# Designing a minibinder for dTDP-4-dehydrorhamnose reductase

The target, dTDP-4-dehydrorhamnose reductase: MKKILVTGANGQLGKCLRDAEAAYPNFKMTFVSREALDINHFEEVTSFFNSQEFDYCINAAAYTNVDGAENDKENAFLANAEAVKNLALICERKNIVLLHVSTDYVFDGTKRTPYEESDPTGPINVYGASKLKGEQYIQALMERYFIVRTSWVYSQYGHNFLKSILRFCETKDALTITTEQVGCPTNANDLARALLQIIASGETAYGIYHFSNGGEITWYDFAKQIVATSEFSEKVKVEKINKYPTFAERPLYSVLNNHKINQAFGIQQVNWKESLKNVMAISLNS

The starting binder, 89 residues long: SVEELVKELGYPQFAFFVAMFLVKKFYEEGDEELKEKAEELEKILERGVDNITEEDKDLILERLFSSLSEEQKEEFLEFYLNSGGPSEL

Predicted starting complex, target first:
Amino acid sequence: MKKILVTGANGQLGKCLRDAEAAYPNFKMTFVSREALDINHFEEVTSFFNSQEFDYCINAAAYTNVDGAENDKENAFLANAEAVKNLALICERKNIVLLHVSTDYVFDGTKRTPYEESDPTGPINVYGASKLKGEQYIQALMERYFIVRTSWVYSQYGHNFLKSILRFCETKDALTITTEQVGCPTNANDLARALLQIIASGETAYGIYHFSNGGEITWYDFAKQIVATSEFSEKVKVEKINKYPTFAERPLYSVLNNHKINQAFGIQQVNWKESLKNVMAISLNS
Amino acid sequence: SVEELVKELGYPQFAFFVAMFLVKKFYEEGDEELKEKAEELEKILERGVDNITEEDKDLILERLFSSLSEEQKEEFLEFYLNSGGPSEL
Repeated sequence: MKKILVTGANGQLGKCLRDAEAAYPNFKMTFVSREALDINHFEEVTSFFNSQEFDYCINAAAYTNVDGAENDKENAFLANAEAVKNLALICERKNIVLLHVSTDYVFDGTKRTPYEESDPTGPINVYGASKLKGEQYIQALMERYFIVRTSWVYSQYGHNFLKSILRFCETKDALTITTEQVGCPTNANDLARALLQIIASGETAYGIYHFSNGGEITWYDFAKQIVATSEFSEKVKVEKINKYPTFAERPLYSVLNNHKINQAFGIQQVNWKESLKNVMAISLNS
Repeated sequence: SVEELVKELGYPQFAFFVAMFLVKKFYEEGDEELKEKAEELEKILERGVDNITEEDKDLILERLFSSLSEEQKEEFLEFYLNSGGPSEL
């Protein structure tokens, strides 16, 4: 019986992890929402860990408002760096393996081929800087960790690009979406399965890994496919624009190379179109 | 309508983003009354996204956003979509 704590249980990834639990009858998963355990409250976190025993901790709690971080820097660093430092200290002391979700925004976006885990980092926004600092704390304080960097997370749950596009299609006949950034979306259901596969493998190849769906696309490509797969395919036209201003600067290229996670754990990438189809099918059955 | 959409999406991170947009637009217009509203919004932003109250959301989403022109409301929608939305977990 592997005992697993999941923080951020009410976010997209937390909910997808809960859905995936049934596939792992030998896992005992404990899900805590921010209301039940706020990682920013360091003494409460320490007390919680002292009261229970865990083999693994999946940290899905984060400050995720990329643009908001530009005006909320202290809170971004509290949740993404200092709270992560506290978790790392606790997990190291108690021999808990930490799985921590990070971001493609640790990179500056100047590369033109998929980013490898060994490539130099250089975040260009506050969000990315705060997440990188959390990674650095984990690396400095622990040996037994998996940092999994992902990109453009979406799902059937919560608030995300998929749901925003579909909602706007209800009231608009045309959408104008940028081609400025090249990356790849990640279905949180696929990310959840990847994290549980790492745990199930029992492998001790600790370190940094990249995981995303397969592809190299723009937000325009993603929006166009969302609409094409939806009930709005005949109603709504998706138009492109080469550049669009944002509050937070975003890397122009942030496609992640998934080779390392595949080699270490046999984790296969699902193509982004196929994975989108799977999410859309879930929404229809709900 | 744009107003109904903004109200429906009224979670704290969204309200924070709308407030940032309103501050930008109010300072660009240069009207003293709008500058005072922008300063009020900046105090909300300084408290941070975790401290946005229901009264703050009412001010941002129900009252100040609705005062924008239709052109500005459409500009907001494009700005929001082209920011990729909050999708990091």

The site spreads over several target helices and loops. Binder helix 1 meets target R167 and F168, while helix 2 lies against target N65, D67, G68, N71, D72 and F247. Binder helix 5 reaches from target F168, past the strand carrying T176 to T178, to the loop of Y244 to F247. A middle loop of the binder sits by target R34 and Y63, and its tail ends near target Q12.

All structures and effects on binding described here are computed, not measured. Each trial makes one replacement in the incumbent, the best binder so far.

Trial 1. What does F17L do in binder helix 2? Prediction: binding is essentially unchanged. The phenylalanine rests against target D67 and F247, whereas leucine reaches only D67. Binder M20 and F79 also cover target F247, which may be why the ring can be spared. The starting design remains the incumbent.

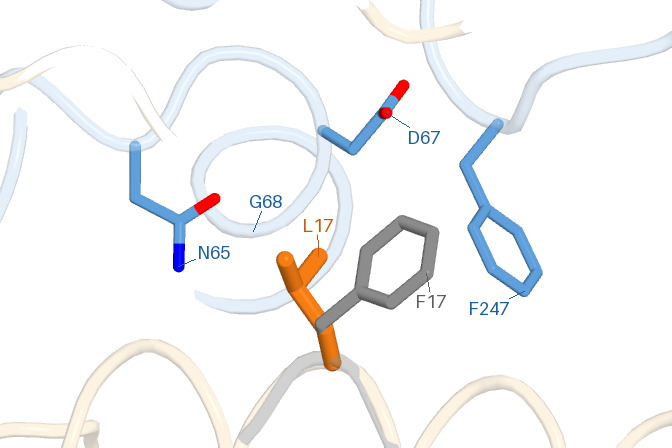
F17L with target N65, D67, G68 and F247, showing the old side chain in gray, the new one in orange and target residues in blue. Here and below, any dashes link polar atoms that lie close in one sampled model; only those that persist from model to model count as bonds in the text.

Trial 2. How does E78L, a change from charged to nonpolar in helix 5, fare? Prediction: the calculation has no real preference. Leucine keeps the glutamate's contact with target Y244 and adds target T176, but binder F79 loses its backbone hydrogen bond to Y244. Small gains and losses may cancel, and the replacement is not kept.

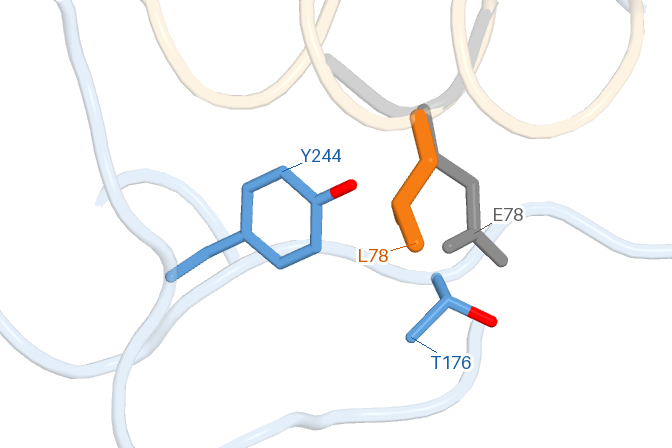
E78L beside target T176 and Y244.

Trial 3. What follows from G48Y in the binder's middle loop? Prediction: the variant binds far more weakly. Glycine only grazes target D72 and N75, and with tyrosine the binder can no longer be placed reliably. There may be no room for a ring, or the loop may need a backbone shape that glycine adopts easily.

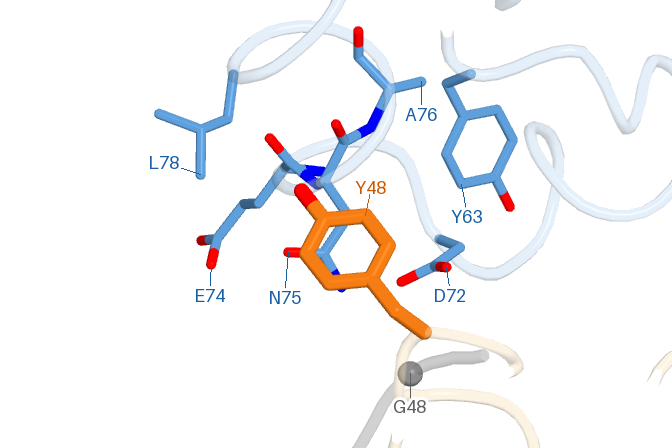
G48Y overlaid on the incumbent's pose, with target Y63, D72, E74, N75, A76 and L78.

Trial 4. Does S1D, at the binder's N-terminus, change anything? Prediction: the effect is neutral. Serine has no lasting contact with the target, and aspartate merely brushes target T171. The position seems too peripheral for the added charge to matter, and serine stays.

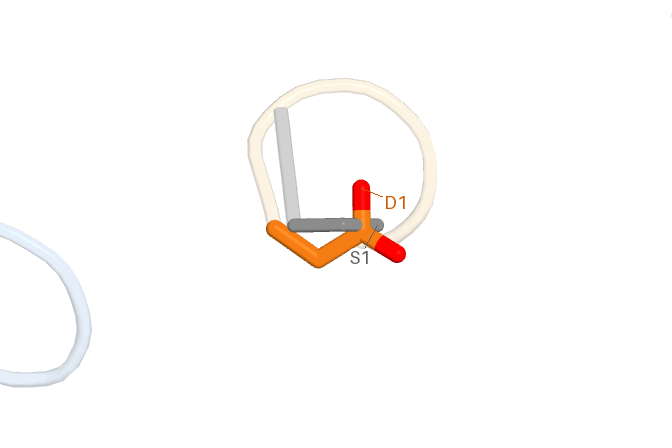
S1D, with no target residue near enough to draw.

Trial 5. What is the effect of S87Y in the binder's tail? Prediction: it is strongly negative. Serine lightly touches target Q12, V153 and N160, while the tyrosine variant yields no dependable model of the complex. A plausible reading is that the tail passes through a space too narrow for a large side chain here.

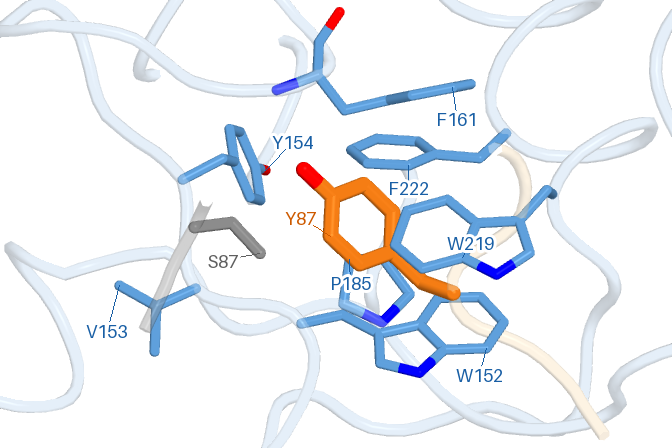
S87Y overlaid on the incumbent's pose, with target W152, V153, Y154, F161, P185, W219 and F222.

Trial 6. How does the calculation treat F79R in helix 5? Prediction: it is disfavored. Phenylalanine lies along target Y244, P245, T246 and F247. Arginine keeps the backbone hydrogen bond to Y244 and adds a bond to the P245 backbone, but its packing shrinks to Y244 and F247. Binder F16 and M20 also lose touch with target N71. This target loop probably suits a broad nonpolar ring better than a flexible, charged chain.

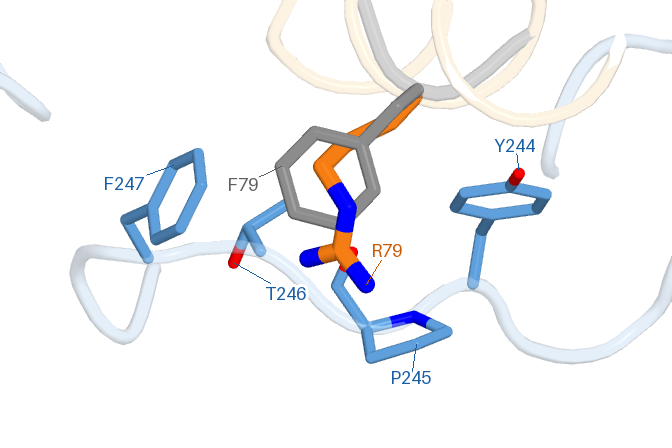
F79R against target Y244, P245, T246 and F247.

Trial 7. What happens when Q13A shortens a side chain in helix 2? Prediction: the replacement is very harmful. Glutamine leans on target N65, and with alanine no convincing binding arrangement emerges. That contact may help seat the helix, although it hardly explains so large an effect by itself.

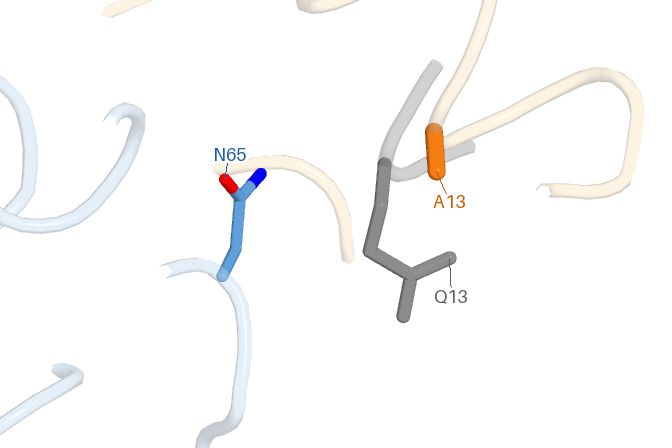
Q13A overlaid on the incumbent's pose, with target N65.

Trial 8. Is Y11K, in the loop before helix 2, helpful, harmless or harmful? Prediction: it is harmful by a wide margin. Tyrosine sits against target H159, whereas the lysine variant's position on the target is uncertain. The histidine may need an aromatic partner, whose flat surface lysine cannot supply.

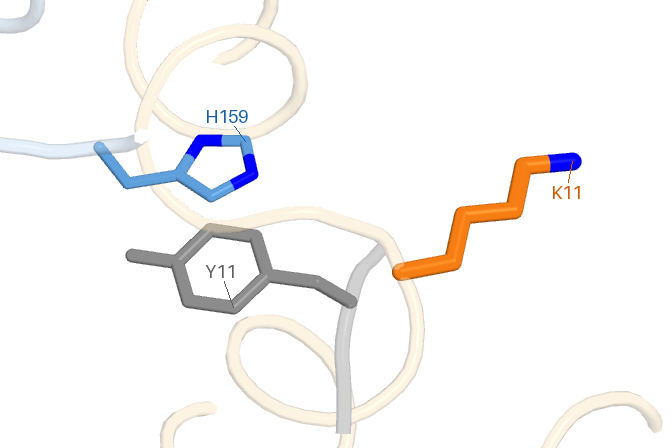
Y11K overlaid on the incumbent's pose, with target H159.

Trial 9. What comes of R47K in helix 3? Prediction: the variant binds about as tightly as the incumbent. Arginine only skims target N75, and lysine makes no persistent contact. With the charge preserved, there is apparently little to gain or lose, and the starting design still stands.

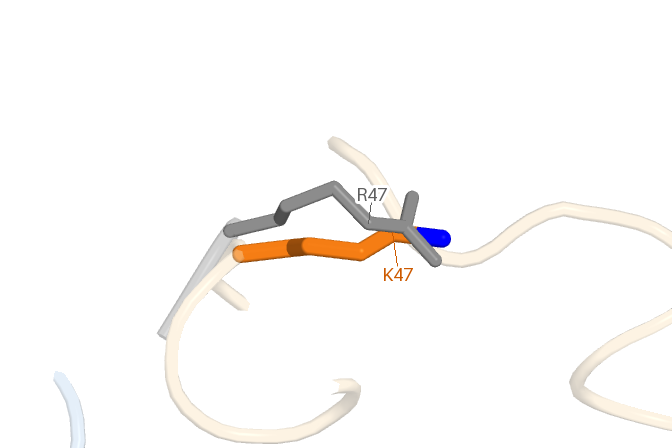
R47K, with no target residue within drawing range.

Trial 10. How does P86G in the tail affect binding? Prediction: the variant binds more tightly. Proline grazes target H159, and glycine is similarly light against H159 and N160. The clearer changes lie next door: binder G85 gains a backbone hydrogen bond to target S164, which loses its bond to binder Y80, and binder S87 bonds to the backbone of target F161. Removing proline's rigid ring probably lets the tail settle into these interactions. The P86G design becomes the incumbent.

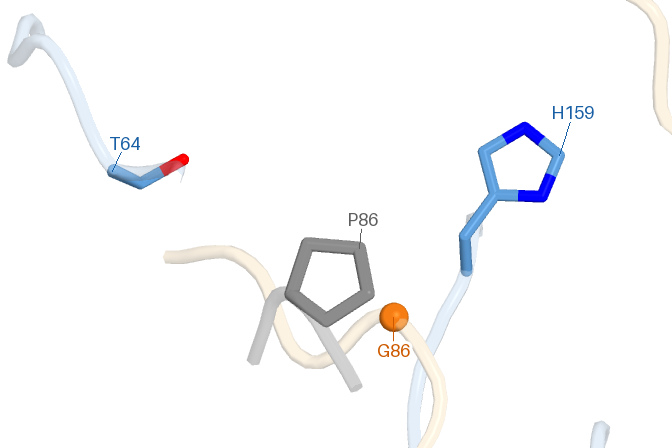
P86G near target T64 and H159.

Trial 11. What does E88S do, further along the tail? Prediction: it is harmless but brings no advantage. The glutamate residue rests on target H159 and uses its backbone to hydrogen-bond with H159 and target Q12. Serine touches target T64 instead, while binder L89 gives up its bond to Q12 and contacts with target A60 and T64, gaining target V153. The tail seems to have more than one workable arrangement. The incumbent keeps E88.

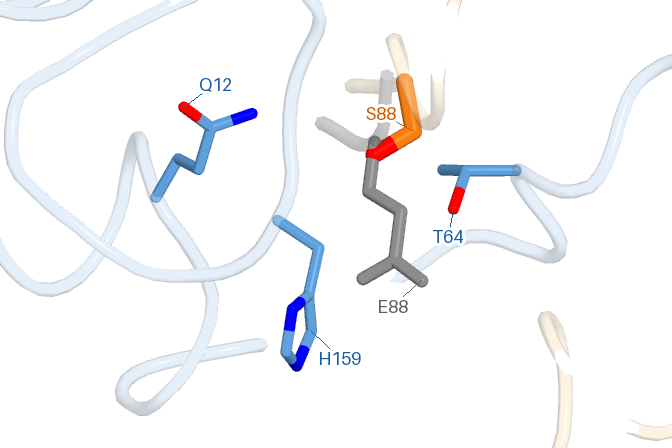
E88S among target Q12, T64 and H159.

Trial 12. Does E8S in helix 1 shift the balance? Prediction: there is no appreciable effect. Glutamate forms a salt bridge with target R167, and serine substitutes a hydrogen bond to the same residue. A neutral polar partner appears sufficient, but the replacement is not carried forward.

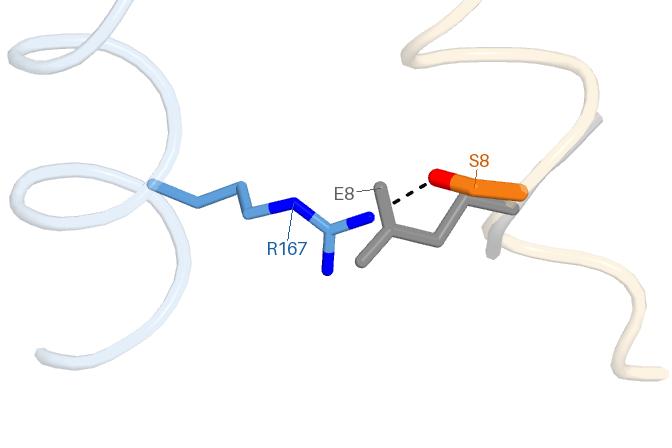
E8S facing target R167.

Trial 13. How does Y11D fare in the loop before helix 2? Prediction: the effect is negative. Aspartate still touches target H159 and even hydrogen-bonds to it, while binder E88 and L89 lose backbone bonds to target H159 and Q12, respectively. Those bonds also vanish harmlessly with E88S, so they are an incomplete explanation. Since both lysine and aspartate are disfavored here, the likelier cause is the exchange of an aromatic ring for a charge.

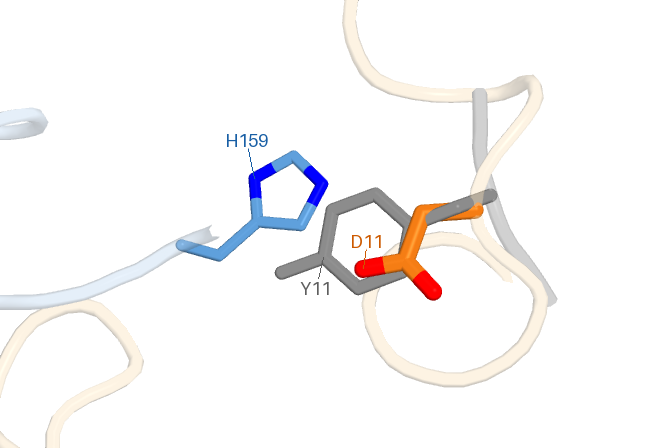
Y11D beside target H159.

Trial 14. What results from N82L in helix 5? Prediction: the calculation strongly disfavors it. Asparagine hydrogen-bonds to the backbone of target T176 and T178 and nestles against target I177, T178 and Y244. The leucine variant has no trustworthy placement. Leucine is similar in size, but its side chain cannot form hydrogen bonds, so it would probably leave the strand's polar groups covered and unpartnered.

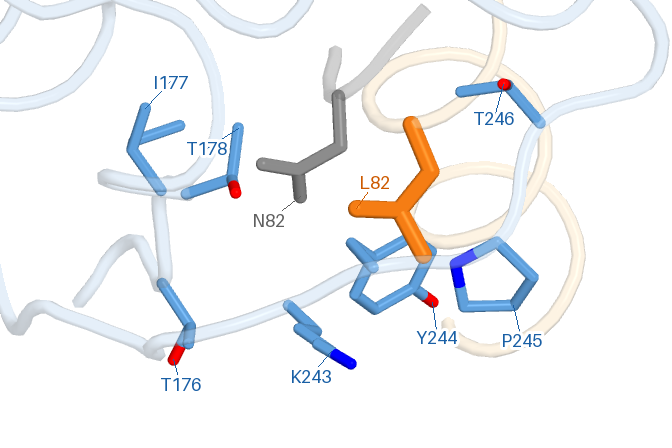
N82L overlaid on the incumbent's pose, with target T176, I177, T178, K243, Y244, P245 and T246.

Trial 15. What does V49K do in the middle loop? Prediction: the variant binds more weakly. Valine contacts target Y63 and makes a backbone hydrogen bond to target D72. Lysine retains Y63 and reaches target N65, but loses the D72 bond and brings its positive charge close to target R34. Repulsion and the missing bond plausibly outweigh the added contact.

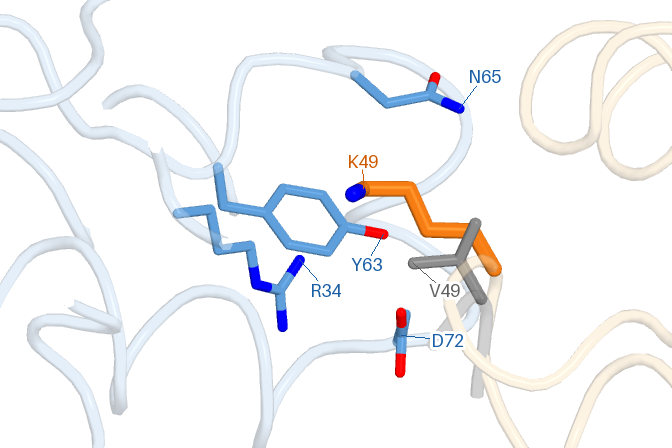
V49K with target R34, Y63, N65 and D72.

Trial 16. What does V49Q do at the same position? Prediction: the effect is positive. Glutamine preserves valine's contact with target Y63 and its backbone bond to target D72, and adds a hydrogen bond to target N65. It seems to supply the reach of lysine without placing a like charge near target R34. This variant becomes the incumbent.

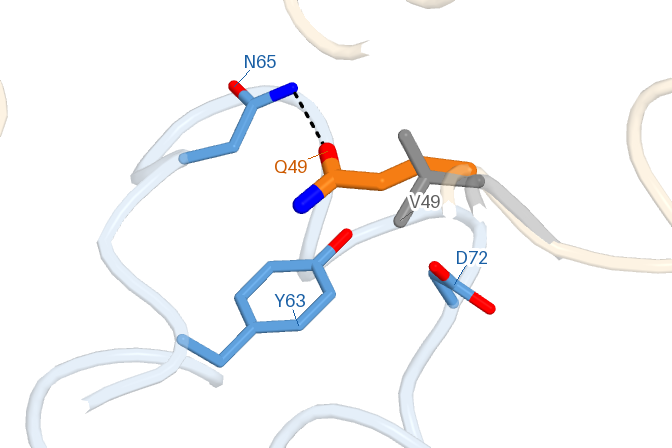
V49Q with target Y63, N65 and D72.

The best design overall carries V49Q/P86G and is predicted to bind far more tightly than the starting binder.

Its sequence: SVEELVKELGYPQFAFFVAMFLVKKFYEEGDEELKEKAEELEKILERGQDNITEEDKDLILERLFSSLSEEQKEEFLEFYLNSGGGSEL

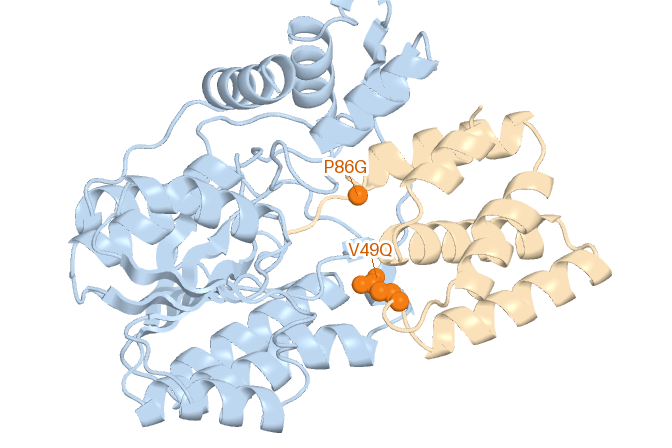
The whole final complex, with the target in pale blue, the binder in pale orange and the V49Q/P86G replacements as orange spheres.

What does this target want from a binder? The modelled interface has a nonpolar base: binder F16, F17 and M20 cover the region around target D67, N71 and F247, while binder L5, L77, Y80 and L81 surround target F168. Of these, only F17 is varied, and it tolerates leucine. The predictions favor aromatic rings at binder position 11, against target H159, and position 79, along target Y244 to F247. They favor neutral amides at binder positions 13 and 49, beside target N65, and at 82, bonding to the target strand's backbone. In the binder's loops they favor small residues, with glycine at 48 and 86 and serine at 87.

The calculation is indifferent to the replacements tried at binder positions 1, 8, 47, 78 and 88. It argues against bulky rings at 48 and 87, either charge at 11, positive charge at 49 and 79, trimming Q13 to alanine, and a nonpolar side chain at 82.